Interviewer: The target is a colicin D immunity protein domain-containing protein from the Chryseobacterium group, possibly just one domain of it.

Target sequence: MNITRRELINICNRFLDDKISKEEIIHFATSVMFDDEDKYECEDEIVEEILAQWDNVHTQSKINTNSIKLLRNALLKMEL

Starting nanobody: QVQLQESGGGLVQAGGSLRLSCAASGTIGKIILSGWYRQAPGKERELVAGIEANGSTNYADSVKGRFTISRDNAKNTVYLQMNSLKPEDTAVYYCAVRTREYRGGYRWKWYWGQGTQVTVSS

Co-folded model of the target and the binder:
């Protein structure tokens, strides 16, 4: 599965809609980064950096409503 | 391309310690994480400890407080200090590195060591 900006936008929207928790975002990022079965791929450096921030204990405080909204909006602009 | 050279495995009594080393060479791209996985006979391979380029570390619950991953960036070497070893830690330990490399776009790629046996006797 290739993890794209669209997939991250979808995750951001689900978080803002209270469909998934902060802990679920963290678990997803960890699962992707340490996937030793090559289930996931990433071809986008921006996506890679975001996943690394979600998986980093020093930056996980950025998984909150205001920051995720800013991130989602920034990702939407790049898609245009 | 990345080549990995592992060292430090062996036989040790329960309660003992071992230090594993993994030296990476030939890297032109970016190493995004380094780590240790282990596989015991009849079991699936599992993450033991990982360290990302940003310094974040991850540990299996079964080794937290006993094992410590560290990295020497000047030597491109990652270490696993294993203390208070238990018979349950007996496995083949694999050094692993995940890189970002260019091949018609940026791609993630795993490189694996050959594995080193760690045996903890009771």

Numbering runs sequentially along each chain, with no antibody scheme. How does this design sit?

Designer: Nothing here is measured in a lab; structures and outcomes alike are computed. The nanobody covers an acidic surface with an exposed hydrophobic patch. Its L33, L47, E52 and N58 surround target F34, while framework Y37 and R45 meet target D36. In CDR3, R98 hydrogen-bonds to the target's backbone, R100 forms salt bridges with target E45 and E48, and W108 and W110 lie against the surface.

Interviewer: We call the best design so far the template. Does the binder mutation R107H strengthen or weaken the complex?

Designer: It weakens it, by prediction, so the template stays. R107, in CDR3, only grazes target C42 and E43, yet the histidine variant has no reliable pose. Losing positive charge near an acidic surface may matter, but such faint contacts explain little.

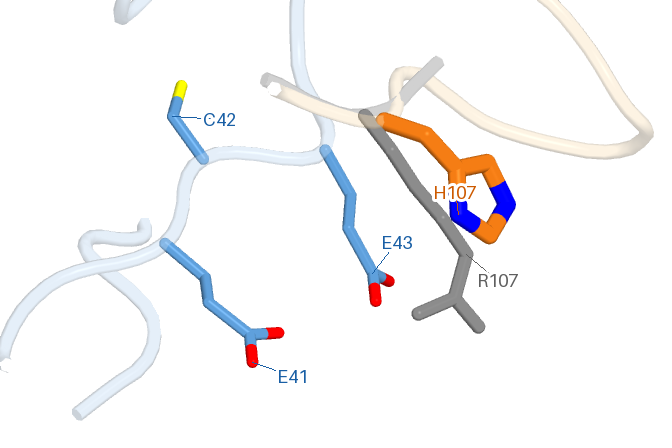
R107H overlaid on the template's pose near target E41, C42 and E43, with the old side chain gray, the new one orange and target residues blue. The close-ups each come from a single predicted structure, whose polar contacts are dashed; some don't hold up in repeat predictions, and the text doesn't count them.

Interviewer: What would you anticipate from Y106P?

Designer: A predicted improvement, and it becomes the template. The CDR3 tyrosine rests against target E43 and E45; proline keeps only E43. Elsewhere, binder K30 gains a salt bridge to target E48, and binder R100 and Y102 gain hydrogen bonds to target C42's backbone and E45, respectively. Proline restricts the backbone, so it may favor a loop shape that suits its neighbors.

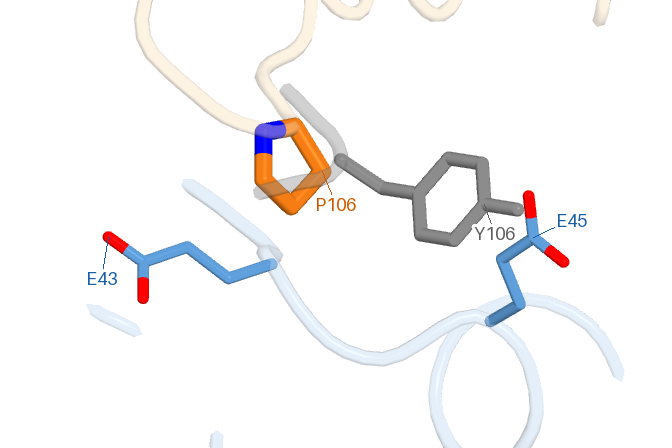
Y106P beside target E43 and E45.

Interviewer: Tell me plainly whether S56T/Y102K/W110K helps or harms.

Designer: It harms predicted binding severely, leaving no dependable pose. In the template, CDR2's S56 touches target N56, and Y102 bonds to target E45. W110 covers target F34, D35 and D36 and hydrogen-bonds to D35's backbone. Lysine suits the local charge but cannot supply that broad ring. That is a plausible cause, though this step cannot separate the mutations.

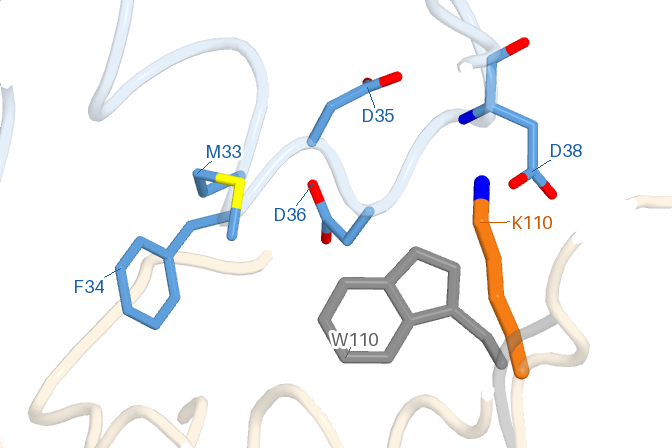
W110K overlaid on the template's pose near target F34, D35 and D36.

Interviewer: Does N58H make a better or a worse binder?

Designer: A worse one, as modelled. This CDR2 asparagine lies against target F34. Histidine keeps that contact, reaches target T30 and hydrogen-bonds to target D55. Those gains look attractive and do not explain the decline.

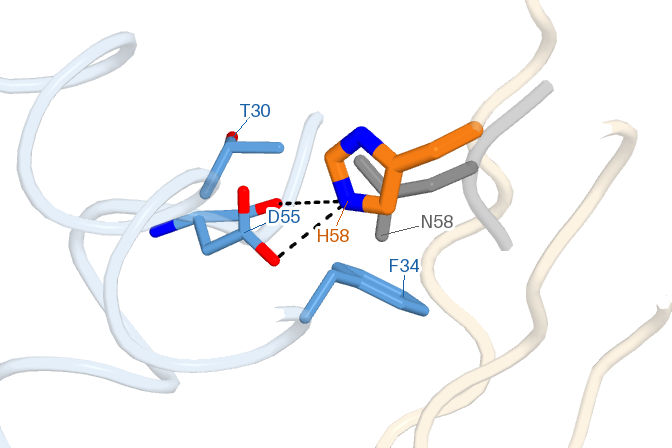
N58H with target T30, F34 and D55.

Interviewer: Is the complex stronger or weaker with L33A/N54Q/P106N?

Designer: Much weaker in the prediction, with no convincing placement. CDR1's L33 nestles against target M33 and F34, CDR2's N54 brushes target A52 and N56, and P106 touches target E43. Alanine removes hydrophobic bulk and asparagine at 106 frees the backbone. Either could be costly, but no mutation is isolated.

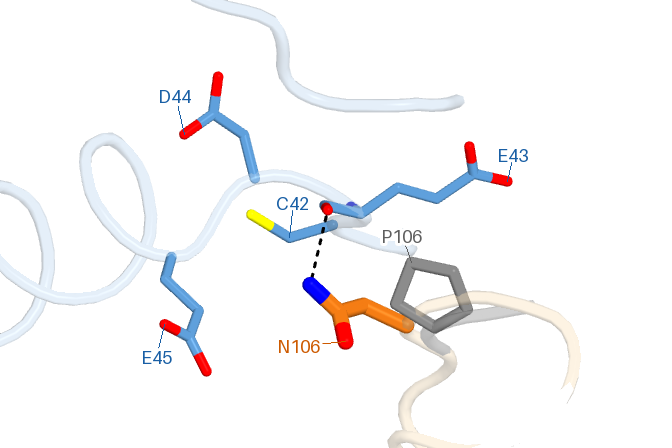
P106N near target C42, E43, D44 and E45.

Interviewer: What do you expect of W108Y?

Designer: A large predicted decline. W108 spans target V32, M33, E41, C42 and E48, hydrogen-bonding to E48 and, through backbone, to E41. With tyrosine, the model cannot settle on a pose. Being aromatic is apparently not enough: the site seems to need tryptophan's larger ring and the placement of its hydrogen-bond donor.

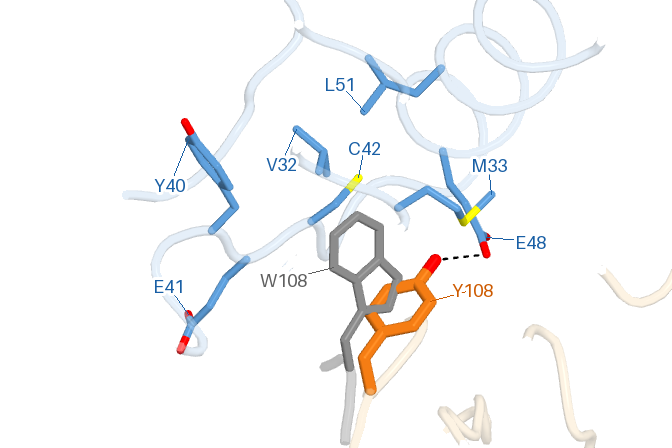
W108Y among target V32, M33, E41, C42 and E48.

Interviewer: Does N54L/S56T/R107A help or harm?

Designer: It harms predicted binding badly, and no trustworthy pose remains. The original contacts are modest: binder N54 skims target A52 and N56, S56 touches target N56, and R107 barely reaches target E41. The mutations remove an amide, add branching and drop a positive charge, but I cannot single out a cause.

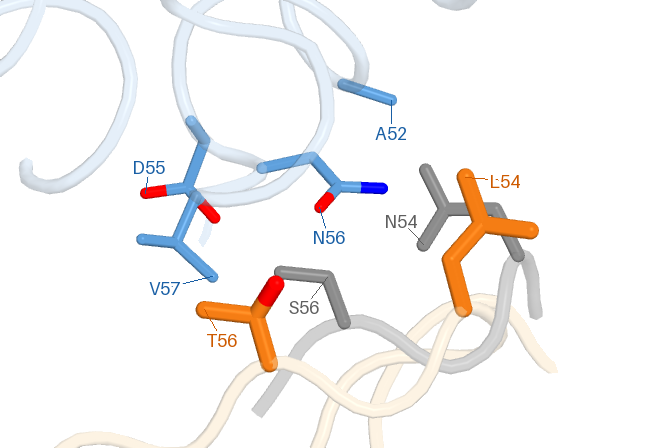
S56T and N54L near target A52, D55, N56 and V57.

Interviewer: Is the binder better or worse with S56D?

Designer: Far worse, by prediction. The serine sits against target N56, whereas the aspartate variant has no secure pose. Target D55 is close by, so repulsion between the carboxylates is a reasonable inference.

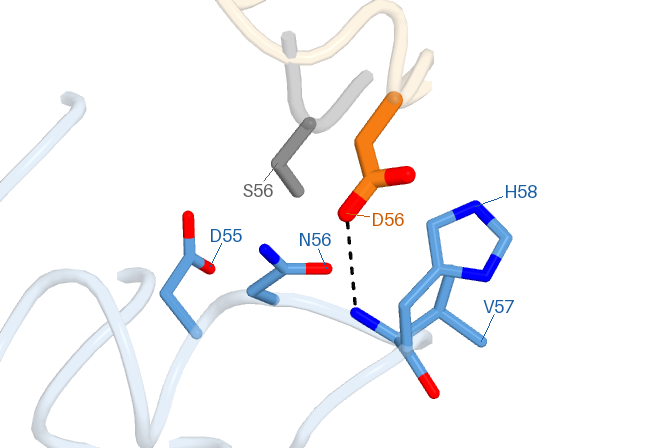
S56D near the target's D55, N56, V57 and H58.

Interviewer: Does S56N strengthen or weaken the complex?

Designer: Neither; predicted binding is about the same, and the template keeps serine. Asparagine preserves the contact with target N56 and adds hydrogen bonds to target D55 and its backbone. It resembles aspartate in size but is neutral, which supports charge as aspartate's problem. The extra bonds bring no clear benefit.

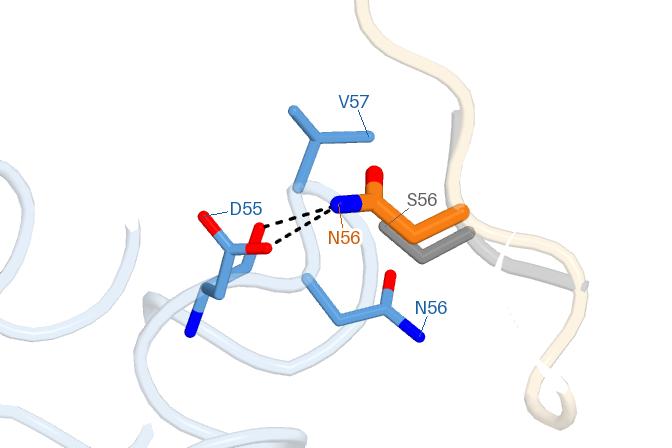
S56N with the target's D55, N56 and V57.

Interviewer: What outcome would you anticipate for Y102N?

Designer: A decline in predicted binding. This CDR3 tyrosine hydrogen-bonds to target E45, while asparagine makes no lasting contact, probably because it is too short. The backbone hydrogen bond between binder W108 and target E41 also disappears, suggesting the effect spreads along the loop.

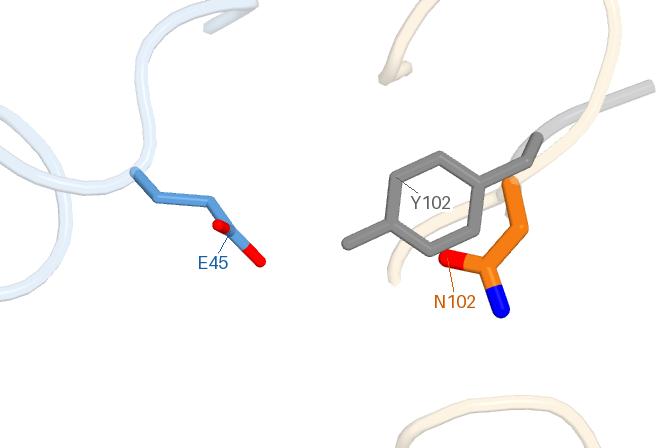
Y102N with target E45.

Interviewer: Plainly, does S56L/R98I/R100V help or harm?

Designer: It does great harm in the model, which finds no reliable arrangement. In the template, R98 bonds to the backbone of target V32 and M33 and pairs with target D38. R100 bonds to target C42's backbone, leans on E45 and pairs with E48. Hydrophobic replacements cannot make those polar interactions, a likely cost, although S56L also alters the contact with target N56 and may contribute.

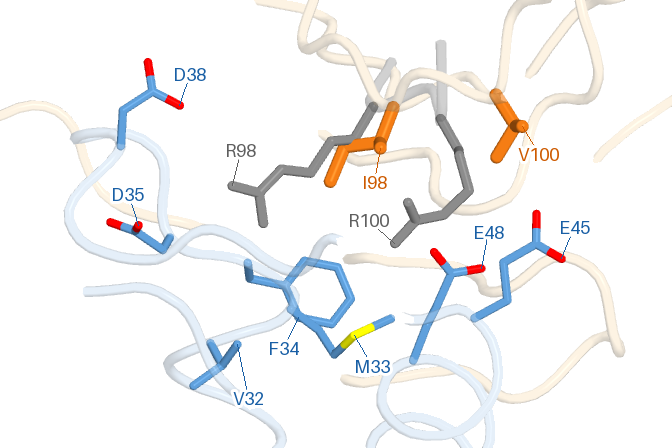
R98I and R100V overlaid on the template's pose near target V32, M33, D38, E45 and E48.

Interviewer: Does R100N alone give a better or a worse binder?

Designer: A much worse one, as computed, without a well-defined pose. Asparagine is polar, but it lacks the charge for a salt bridge with target E48 and probably the reach to contact target C42 and E45. Charge, length or both could matter.

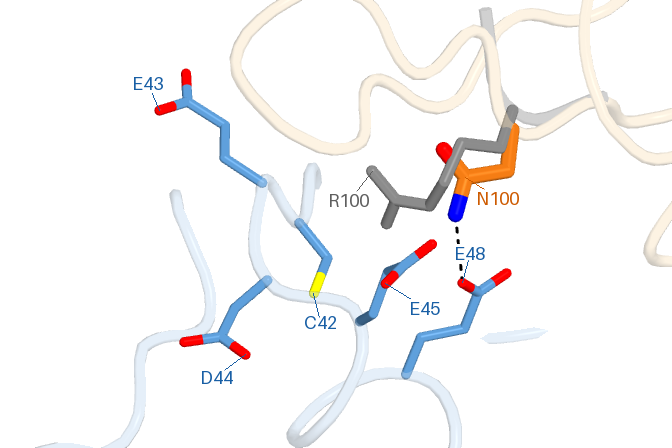
R100N near target C42, E45 and E48.

Interviewer: Does N58Y make the complex stronger or weaker?

Designer: Much weaker, the prediction says. Tyrosine contacts target F34 just as asparagine does, without adding partners. Elsewhere, binder R45 loses its hydrogen bond to target D36's backbone, and binder E44 moves away from the like-charged target E37. The bulky ring may shift how the framework sits, but the contacts hardly account for so large a drop.

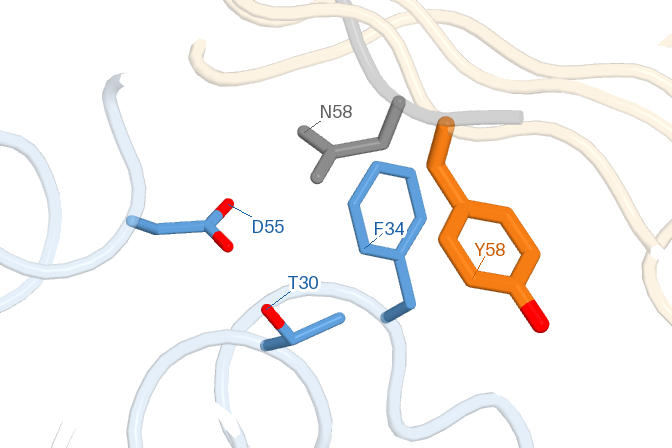
N58Y with target T30, F34 and D55.

Interviewer: What would you expect from R100M?

Designer: A predicted decline, though milder than with asparagine. Methionine lies against target E48 but gives up the salt bridge and the contacts with target C42 and E45. Binder W108 loses its hydrogen bonds to target E41 and E48, despite new packing of W108 on target L51 and Y102 on target E45. I infer that a long side chain does part of arginine's job, while its charged tip does the rest.

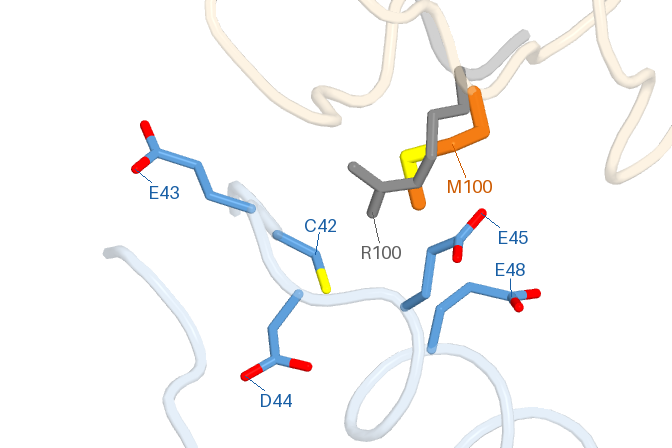
R100M near target C42, E45 and E48.

Interviewer: Tell me whether S56N/N58H/R107H helps or harms.

Designer: It helps predicted binding, and all three join Y106P in the template. Binder N56 retains the contact with target N56 and bonds to target D55's backbone. Binder H58 adds target T30 to its F34 contact and hydrogen-bonds to D55, while H107 only grazes target E41 and C42. Binder Y102 also gains packing on target E45, and the closeness of binder E44 to target E37 is relieved.

None of these mutations is favored singly, although R107H alone is assessed before Y106P. The two CDR2 residues may cooperate around target D55, but the credit belongs to the combination.

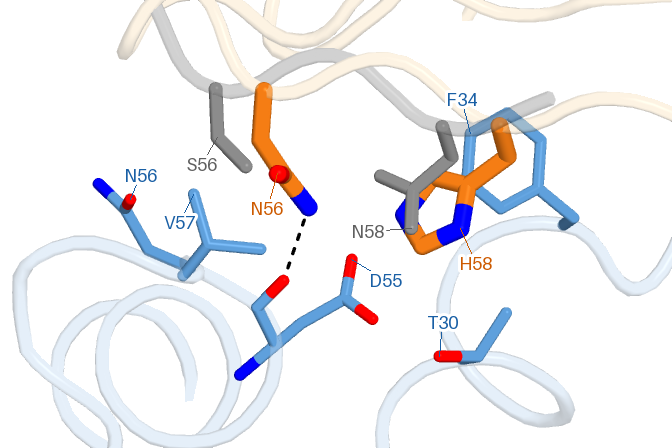
N58H and S56N with the target's T30, F34, D55, N56 and V57.

Interviewer: Is R103D a change for the better or the worse?

Designer: Neither; predicted binding stays comparable, and the template keeps arginine. Neither residue at this CDR3 position touches the target consistently, which may be why reversing the charge is tolerated. Binder N54's bond to target A52's backbone and R98's salt bridge to target D38 are lost without evident cost.

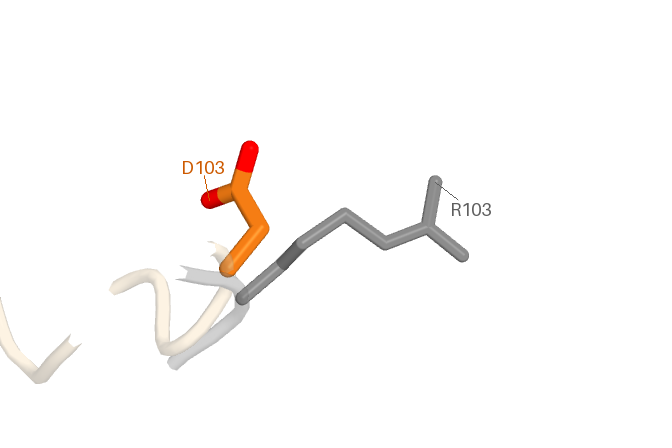
R103D, with no target residue close enough to be drawn.

Interviewer: Does E52T strengthen or weaken the complex?

Designer: It strengthens it in the prediction and is carried forward. This CDR2 glutamate lies against target F34 but brings a negative charge near target D55. Threonine keeps the F34 contact without that charge, the likeliest reason for the gain.

Other contacts shift both ways. Binder P106 and W108 gain packing on target E45 and L51, respectively. The K30 and R98 salt bridges to target E48 and D38 are lost, as is R100's bond to target C42, and binder E44 again approaches target E37.

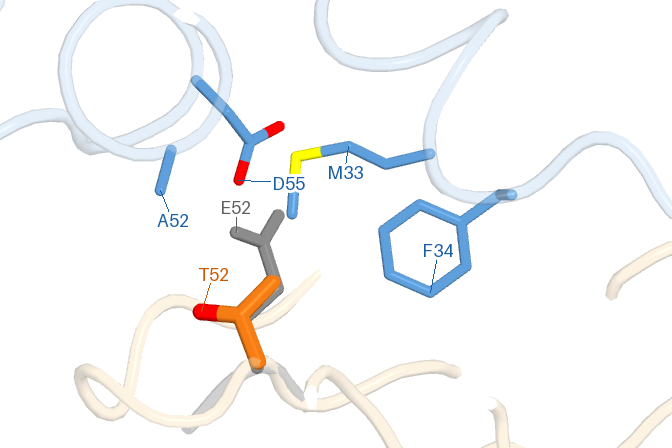
E52T with target M33, F34, A52 and D55.

Interviewer: Which design is best overall?

Designer: The one carrying E52T/S56N/N58H/Y106P/R107H. Its predicted binding is far better than the start's, and its interface is modelled with confidence.

Final sequence: QVQLQESGGGLVQAGGSLRLSCAASGTIGKIILSGWYRQAPGKERELVAGITANGNTHYADSVKGRFTISRDNAKNTVYLQMNSLKPEDTAVYYCAVRTREYRGGPHWKWYWGQGTQVTVSS

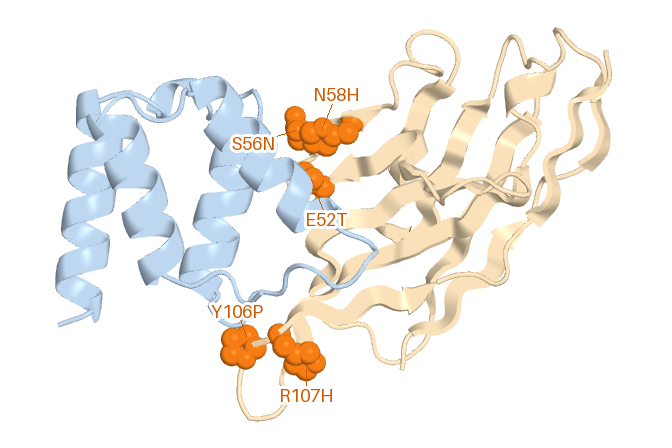
The whole final complex, with the target pale blue, the binder pale orange and side chains that differ from the start as orange spheres.

Interviewer: What does this target want from a binder?

Designer: The predictions favor a covered hydrophobic patch with hydrogen-bond donors and positive charges around it. Single mutations give the firmest support for binder W108 across target V32, M33 and E48, long, cationic R100 at target E45 and E48, and Y102 reaching E45. Proline is favored over tyrosine at 106.

Binder L33, L47 and W110 cover target F34, R98 bonds to the target's backbone, and Y37 and R45 hold target D36, though none is tested individually. Near target D55, the predictions favor neutral, polar side chains: T52, plus N56 and H58 introduced together with H107.

They disfavor acidic residues at binder positions 52 and 56, tyrosine at 58, and smaller replacements at 100, 102 and 108. Charge seems to matter where it faces the target, and added hydrogen bonds alone do not guarantee better predicted binding.